A helical minibinder against the toxin RelE

The starting design is a helical minibinder of 84 residues, modeled against the addiction module toxin RelE from Rhizobiaceae.

Target sequence: MHLRYLPTAEPGLRWMRDYYKRHPQLDIVAASAALATAERTIVNHPESAPRFEDFERVREYHIRGTHFALLYVATADQILIIDVRDTCGQRSVDRLRKFLADQATLFSEK

Starting binder sequence: MLEALKFYADMIKSGKFEEYKEKIKDDEMAMVMEDALKILKKRYEGNEKKYKEFGFKILKFITKEKFPDITDEELEKVFKEIMQ

Predicted complex (target, then binder):
């Protein structure tokens, strides 16, 4: 069984990498090791993580020592990472971006 | 192949996965695509352009997995047609 990242996970991976570049006081070596450990754990125990929200197949594995999580599904022969979620920052930024986009539409009509 | 891709392209464009669920229930990679599209729809709510952009990226990924002998030229030609 092998693990692959879907194209949908690319923005989240880039955001995680960039987060540690912007915060050099955080231990990027430890975060990289935690990500590798998360990947190995998912491959060895694909059913260990809780289901994500109301999805039947998607699970969320928290990367220890970070505020990032992997959303994945397990098939018969591979693990597919669908997203890398920022459980604090990216989720908040996405909600704020959506809110501002909605407000901009209303205000521009005025 | 083309007919199957048109089916999945319609699913992406409509965003109505329940109408397609019975037709894909025995296709593991199609089920993965549905899960990914649902996550994309939540992530890009209100931004149909980005949803479709990543939706078709997933479909290209799945197509290469199911048809490993497809050439890049053929793949691009087919996708120009179905993305319209």
């Amino acid at each position: 069984m092998h693990l692959r990242y879907l194209p949908t996970a690319e923005p989240g991976l880039r955001w995680m990498r960039d987060y540690y570049k912007r915060h050099p006081q955080l231990d990027i070596v430890a975060a990289s090791a935690a990500l590798a450990t998360a990947e190995r754990t998912i491959v060895n125990h694909p059913e260990s993580a809780p289901r994500f929200e109301d999805f039947e197949r998607v699970r969320e594995y928290h990367i220890r020592g970070t505020h990032f999580a992997l959303l994945y599904v397990a098939t018969a022969d591979q693990i597919l990472i669908i997203d890398v979620r920022d459980t604090c920052g990216q989720r908040s930024v996405d909600r704020l971006r959506k809110f501002l986009a909605d407000q901009a539409t209303l205000f521009s009509e005025k | 192949m083309l007919e199957a891709l048109k089916f999945y392209a319609d699913m992406i464009k409509s965003g109505k996965f329940e109408e397609y669920k019975e037709k894909i229930k025995d296709d593991e990679m199609a089920m993965v695509m549905e899960d990914a599209l649902k996550i994309l729809k939540k992530r890009y709510e209100g931004n149909e352009k980005k949803y479709k952009e990543f939706g078709f990226k997933i479909l290209k990924f799945i197509t290469k997995e199911k048809f490993p002998d497809i050439t890049d030229e053929e793949l691009e030609k087919v996708f120009k047609e179905i993305m319209q």

The binder's third helix lies across the target's strands and neighboring loops, with I39 among target F55, V58, L71 and I82, and salt bridges to target E53, R57 and D83. Its fourth helix follows the target's N-terminal stretch from R4 to P11. All structures and outcomes here come from computation, not from experiment.

The first round combines I39E, in that hydrophobic cluster, with F54A, which removes a ring from target T8 and P11. With these mutations, the binder is predicted to grip the target far worse than the starting design. No reliable pose emerges. Burying a charge and deleting a large nonpolar group could each be responsible.

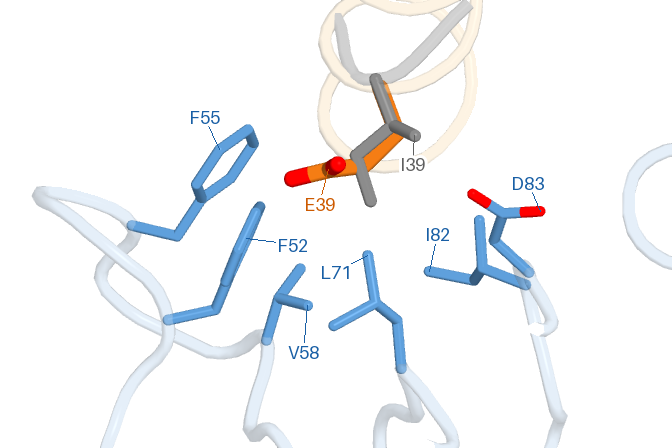
I39E laid onto the earlier pose near target F55, V58, L71 and I82, with the old side chain gray, the new one orange and target residues blue. The close-ups each come from a single predicted structure, whose polar contacts are dashed; the text counts only contacts that most of the models share.

Round two makes M31W, D35V and E65Y. Binder M31 rests on target R57, D35 pairs with that arginine and touches V58 and V73, and E65 pairs with target R4. The predicted consequence for complex formation is a large loss. The placement becomes uncertain, perhaps because two salt bridges vanish as bulky rings arrive.

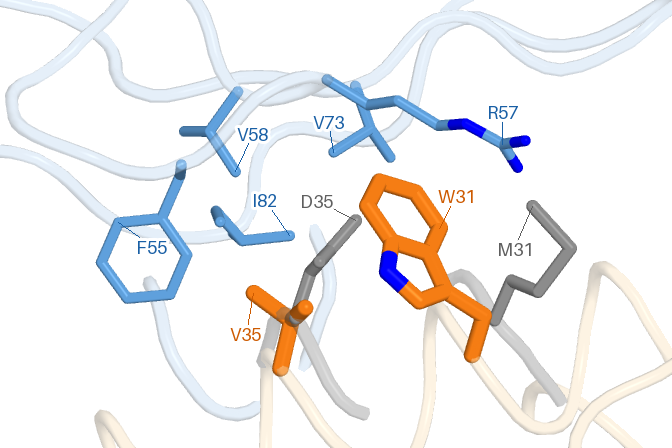
D35V and M31W near target F55, R57, V58 and V73.

Round three brings K21H, A36F and F54M. Binder K21 has no lasting contact, A36 meets target I82, and F54 covers target T8 and P11. The expected effect on affinity is strongly detrimental. No dependable complex forms in the model. A phenylalanine may not fit the alanine's space, though its effect is not isolated.

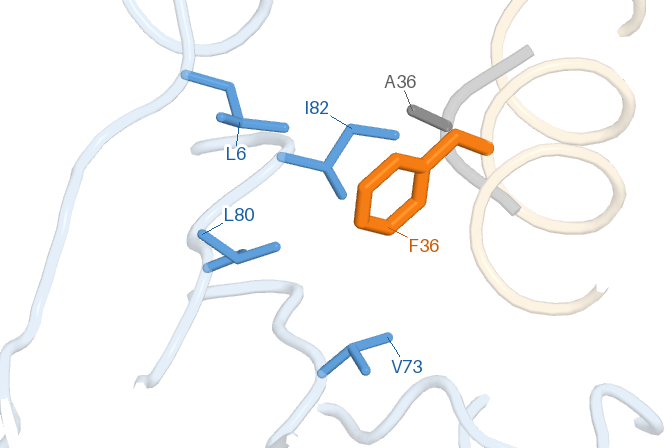
A36F beside target L6, V73, L80 and I82.

In round four, E34D and R43Q alter the binder's salt bridges to target R57 and D83, respectively. The modeling suggests that the pair loosens binding. The pose is unresolved, but a shortened acid and a lost positive charge could both weaken charge pairing.

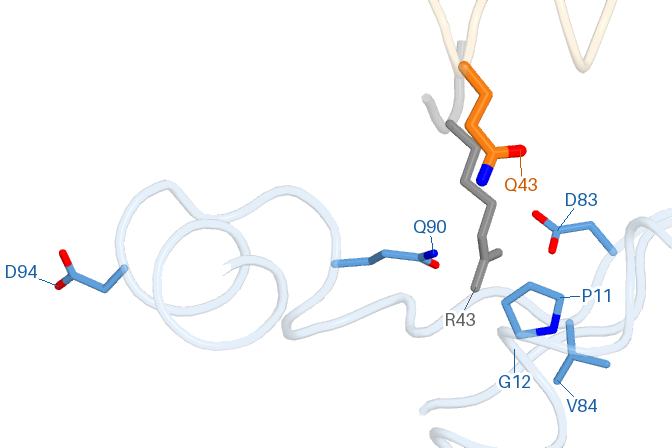
R43Q with target D83, V84 and Q90.

Round five tries E28N, K42V and I58V. Binder E28 touches target T75 and hydrogen bonds to the A76 backbone, K42 pairs with target E53, and I58 meets target T8. Together they are predicted to weaken the interaction. No trustworthy pose results; each side chain shrinks, so lost reach is one possible cause.

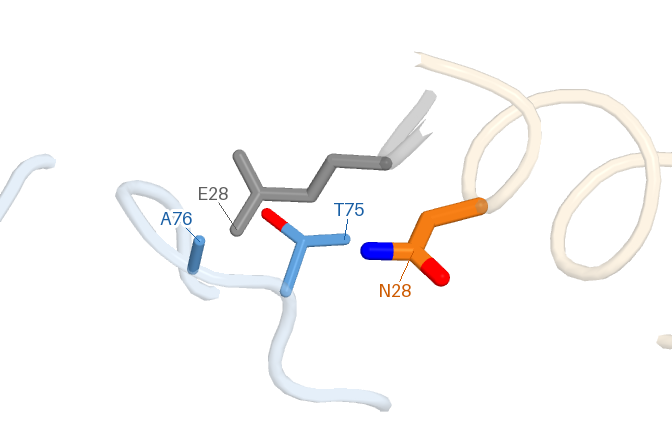
E28N beside target T75 and A76.

Round six pairs M31L, at the contact with target R57, with K49E, at a position without a persistent partner. The computed outcome for engagement is an improvement, and this becomes the running best. Binder L31 keeps the R57 contact and D35 gains target F55, while F54 loses target T8 and E49 finds no partner. Leucine may support the arginine's aliphatic stem with less flexibility than methionine, but the charge reversal could also contribute.

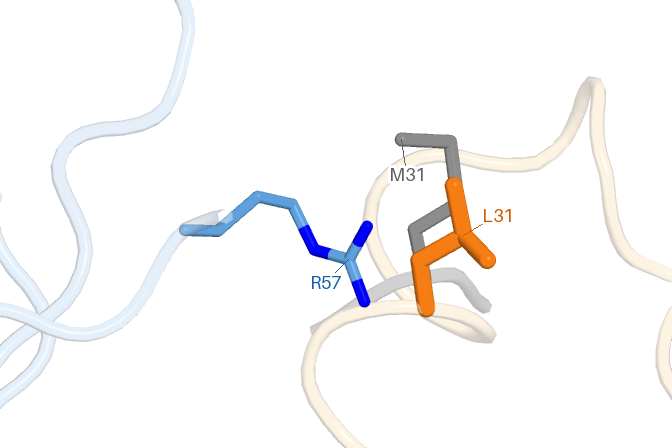
M31L against target R57.

Round seven makes E45M in a binder loop that does not engage the target. The binder is predicted to grip about as well as the running best, which stays in place. The methionine also makes no regular contact, so its nonpolar surface probably goes unused.

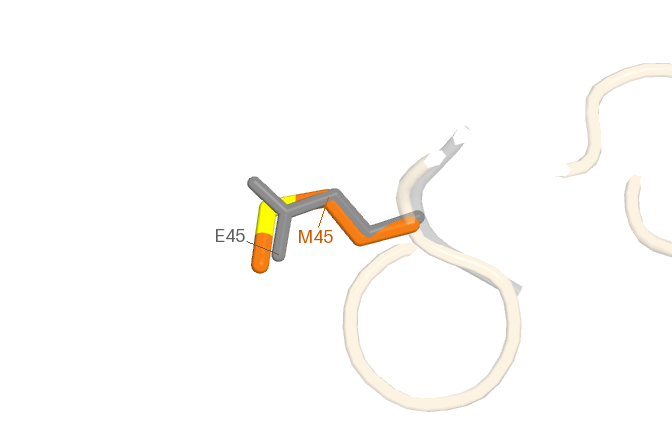
E45M, with no target residue near enough to draw.

Round eight combines K6R, away from the interface, with E34L, where the glutamate now only grazes target R57. The modeled consequence for complex formation is negligible. Neither new side chain holds a contact, and there was apparently little to lose.

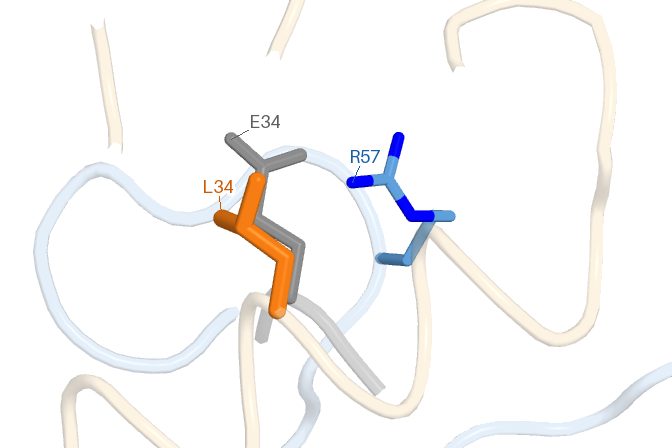
E34L near target R57.

Round nine makes F54V and E65Q, changing the binder's ring on target P11 and its salt bridge to target R4. The expected effect on affinity is detrimental. Binder V54 touches target F107 instead, Q65 hydrogen bonds to target Q78, and D35 loses target F55. Valine may be too small to replace the ring, though the lost bridge is also a candidate.

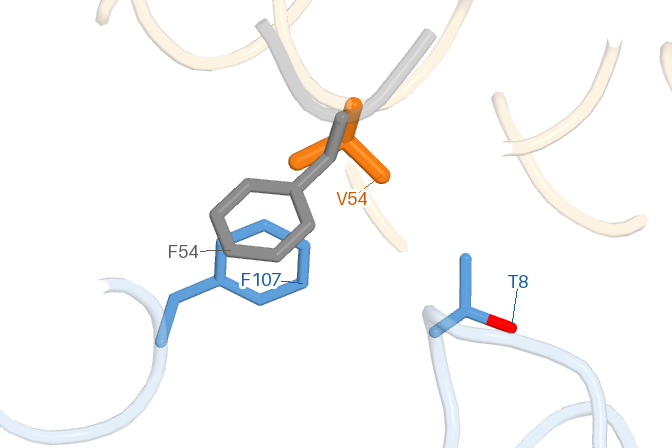
F54V near target T8 and F107, with the old binder laid onto the new pose.

Round ten tests E34Q alone, at the marginal contact with target R57. The modeled complex suggests essentially unchanged binding. The glutamine has no stable partner, which implies that this charge contributes little in the current pose.

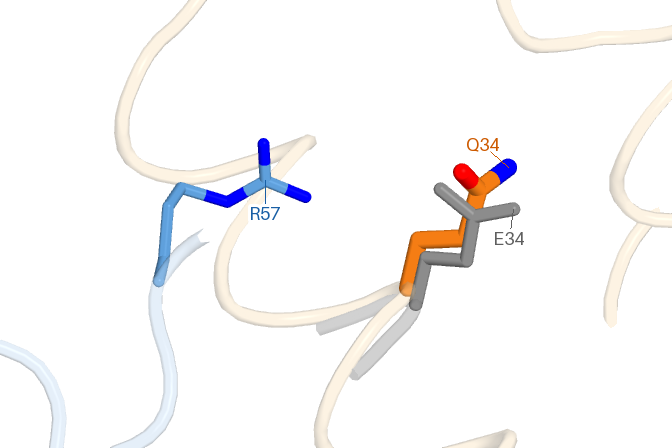
E34Q near target R57.

Round eleven isolates E65Q, removing the salt bridge to target R4. This mutation is predicted to leave the interaction much as it was. Binder Q65 hydrogen bonds to target Q78, possibly compensating, and F54 regains target T8. The result points to F54V, alone or in combination, as the source of the loss in round nine.

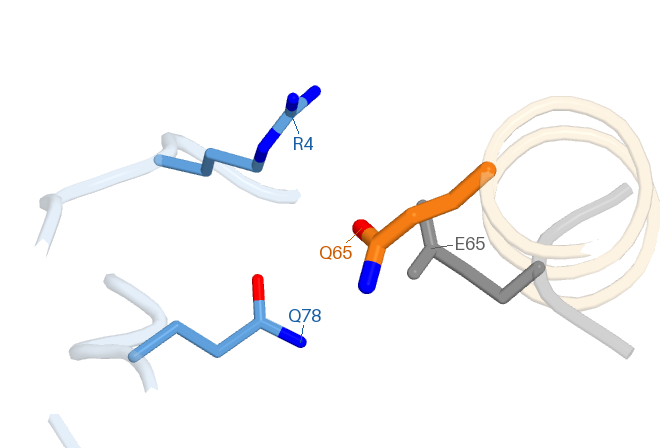
E65Q with target R4 and Q78.

Round twelve makes L75I in the binder's fifth helix, where the leucine has no sustained target contact. The computed outcome for engagement is a large improvement, giving a new running best. Binder I75 also stays clear of the target. Elsewhere, binder E34 pairs with target R57, K42 reaches target F55 and F54 reaches target P7, while M29, D35 and L40 lose target L80, F55 and T8, respectively. Altered packing within the binder may reposition its helices, but the contacts do not explain the size of the gain.

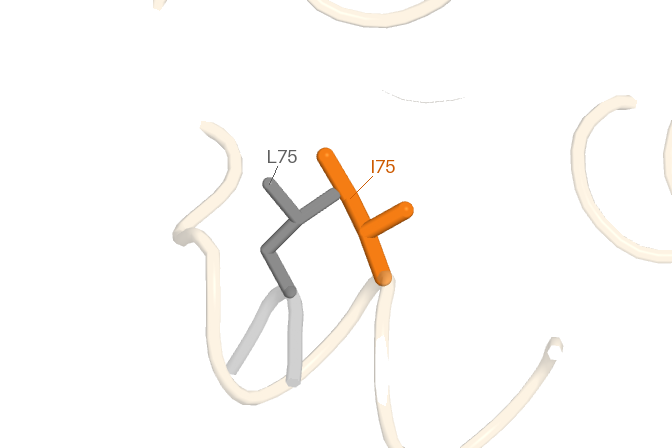
L75I, with the old binder laid onto the new pose and no target residue close enough to draw.

Round thirteen combines A36I, K38Q and E65A. Binder A36 brushes target L6, T8 and I82, K38 lies on target F55, and E65 bonds with target R4 and Q78. With these mutations, the predicted grip is far worse. No credible pose is found. Crowding at position 36 would also fit round three, although both rounds carry other changes.

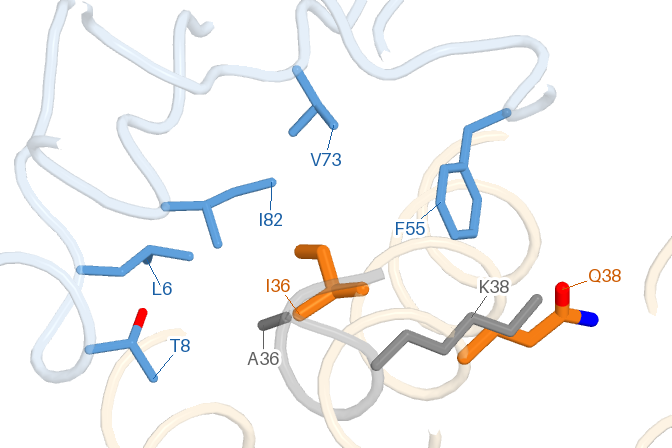
A36I and K38Q among target L6, T8, F55 and I82.

Round fourteen introduces K6R, M33A and K50I, all at binder positions without consistent target contacts. The predicted consequence for complex formation is a gain, and all three are carried forward. The pose shifts, and I50 settles against target V93 and L96. Binder Y44 also reaches target L96, A36 closes on target I82 and I39 adds target F52, while K42 leaves target F55. Covering the target's helical nonpolar patch plausibly helps, but M33A or K6R, neither touching the target, may share the credit.

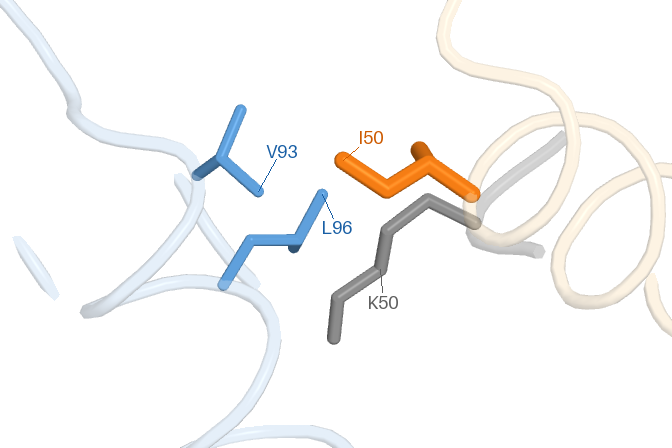
K50I against target V93 and L96, with the old binder laid onto the new pose.

Round fifteen makes F61M and E65I. Binder F61 spans target R4, L6, P7 and L80, and E65 bonds with target R4 and Q78. The expected effect on affinity is strongly detrimental. Binder M61 retains only target L6 and I65 scarcely reaches target R4, although M29 regains target L80. Losing both the ring and its polar neighbor probably unsettles this end of the helix.

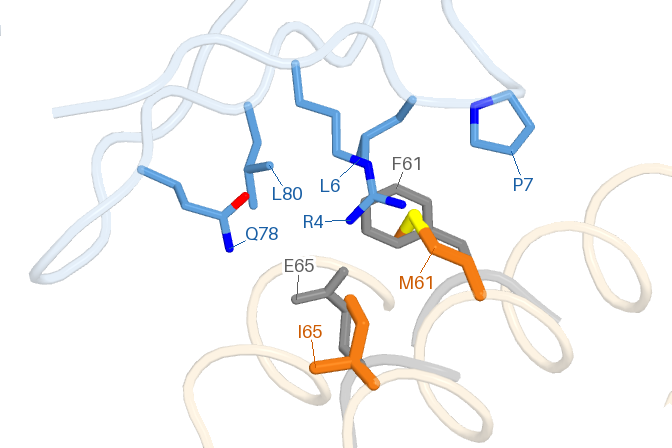
F61M and E65I beside target R4, L6, P7, Q78 and L80.

Round sixteen brings N47W, K57V and I58L. Binder N47 skims target V93 and R97, K57 rests on target P7, and I58 fits against target L6, P7 and T8. The modeled complex suggests much looser binding. Binder W47 finds no partner, V57 keeps target P7, and L58 keeps only target T8; I39 and F61 also lose target F52 and P7, respectively. Isoleucine's shape may matter at 58, consistent with round five, though neither round isolates it.

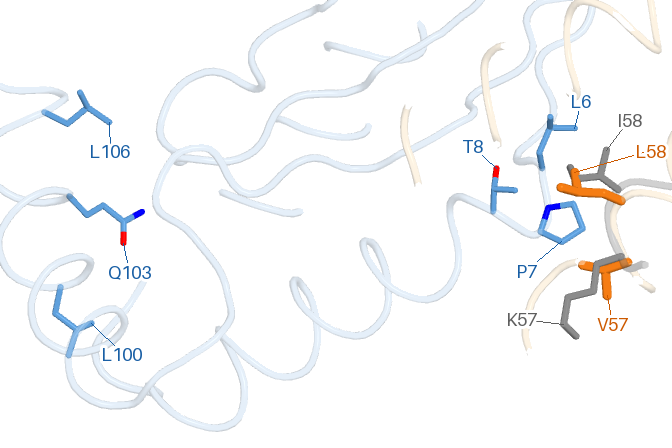
K57V and I58L near target L6, P7 and T8.

Round seventeen pairs K42Q, at the salt bridge to target E53, with F61Y, at the ring over target R4, L6, P7 and L80. The pair is predicted to leave the interaction about the same. Binder Q42 lies against target F55, and Y61 keeps only target L6. Since M61 shed the same contacts, their loss alone cannot explain round fifteen; aromatic bulk, or the residue at 65, may matter more.

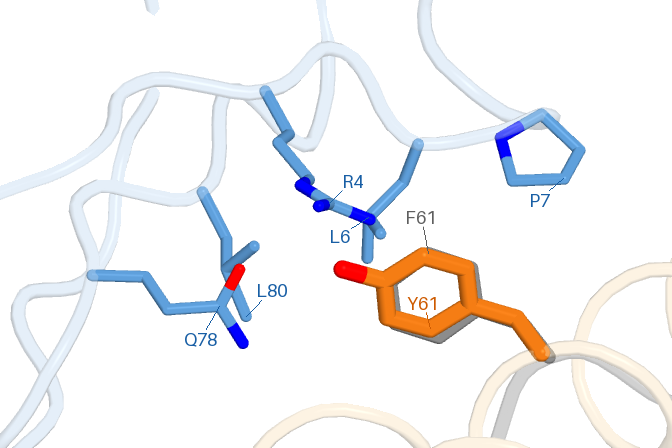
F61Y with target R4, L6, P7 and L80.

Round eighteen makes F54Y, where the ring now joins target P7, T8 and P11 with L96 and L100. The computed outcome for engagement is no appreciable change. Binder Y54 keeps target P7, T8 and P11 but not the leucines, while V32 loses target V73 and E53 loses target L100. Retaining a ring on the N-terminal stretch seems sufficient.

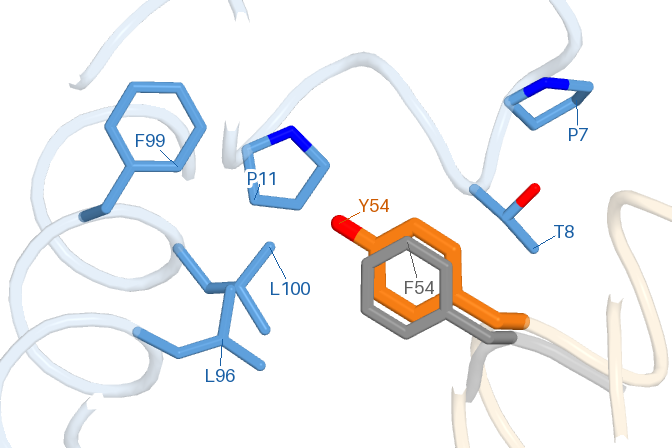
F54Y among target P7, T8, P11, L96 and L100.

Round nineteen combines E28A and E53V. Binder E28 contacts target T75 and the A76 backbone, and binder E53 leans on target L100. With these mutations, the predicted grip is about the same. Binder A28 and V53 keep target T75 and L100, respectively, while the backbone hydrogen bond disappears and I50 loses target V93. Neither acidic group appears essential.

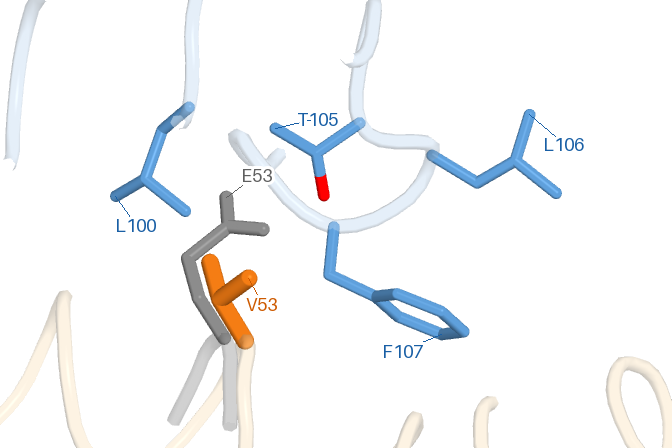
E53V near target L100, L106 and F107.

The best design is that of round fourteen, carrying K6R, M31L, M33A, K49E, K50I and L75I. Its interface is modeled with confidence, and it is predicted to bind far better than the start. In it, binder E49 forms a salt bridge with target R97.

Final binder sequence: MLEALRFYADMIKSGKFEEYKEKIKDDEMALVAEDALKILKKRYEGNEEIYKEFGFKILKFITKEKFPDITDEEIEKVFKEIMQ

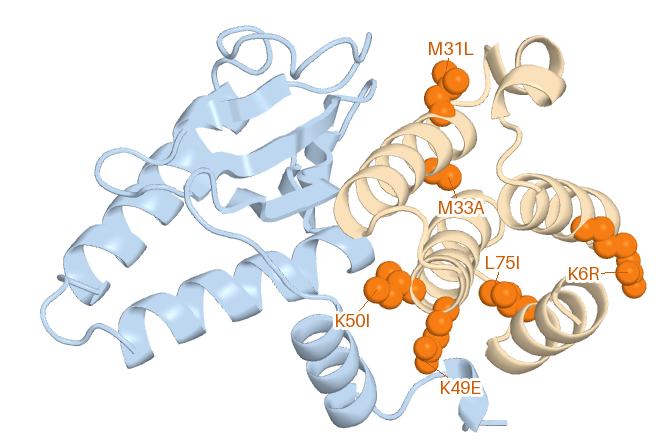
The final complex, with the target pale blue, the binder pale orange and side chains that differ from the start as orange spheres.

For this target, the predictions favor a nonpolar center with charged partners around it. Binder I39 fills the cluster of target F52, F55, V58, L71 and I82, with V32 on target V73 and L80 and a small residue at 36. Along the target's N-terminal stretch, the favored side chains are aromatic at 54 and 61 and isoleucine at 58. Binder I50 and Y44 cover target V93 and L96, and L31 rests on target R57. The pairings of binder D35 with target R57 and binder R43 with target D83 are worth preserving, as is a polar residue at 65, whereas binder positions 28, 34, 42, 45 and 53 tolerate some substitutions. Isoleucine at 75 is favored despite lying outside the interface.

The predictions argue against a charge at 39, bulk at 36, loss of either aromatic ring and reshaping of 58. These cautions come from combined mutations, so each remains an inference about the individual position.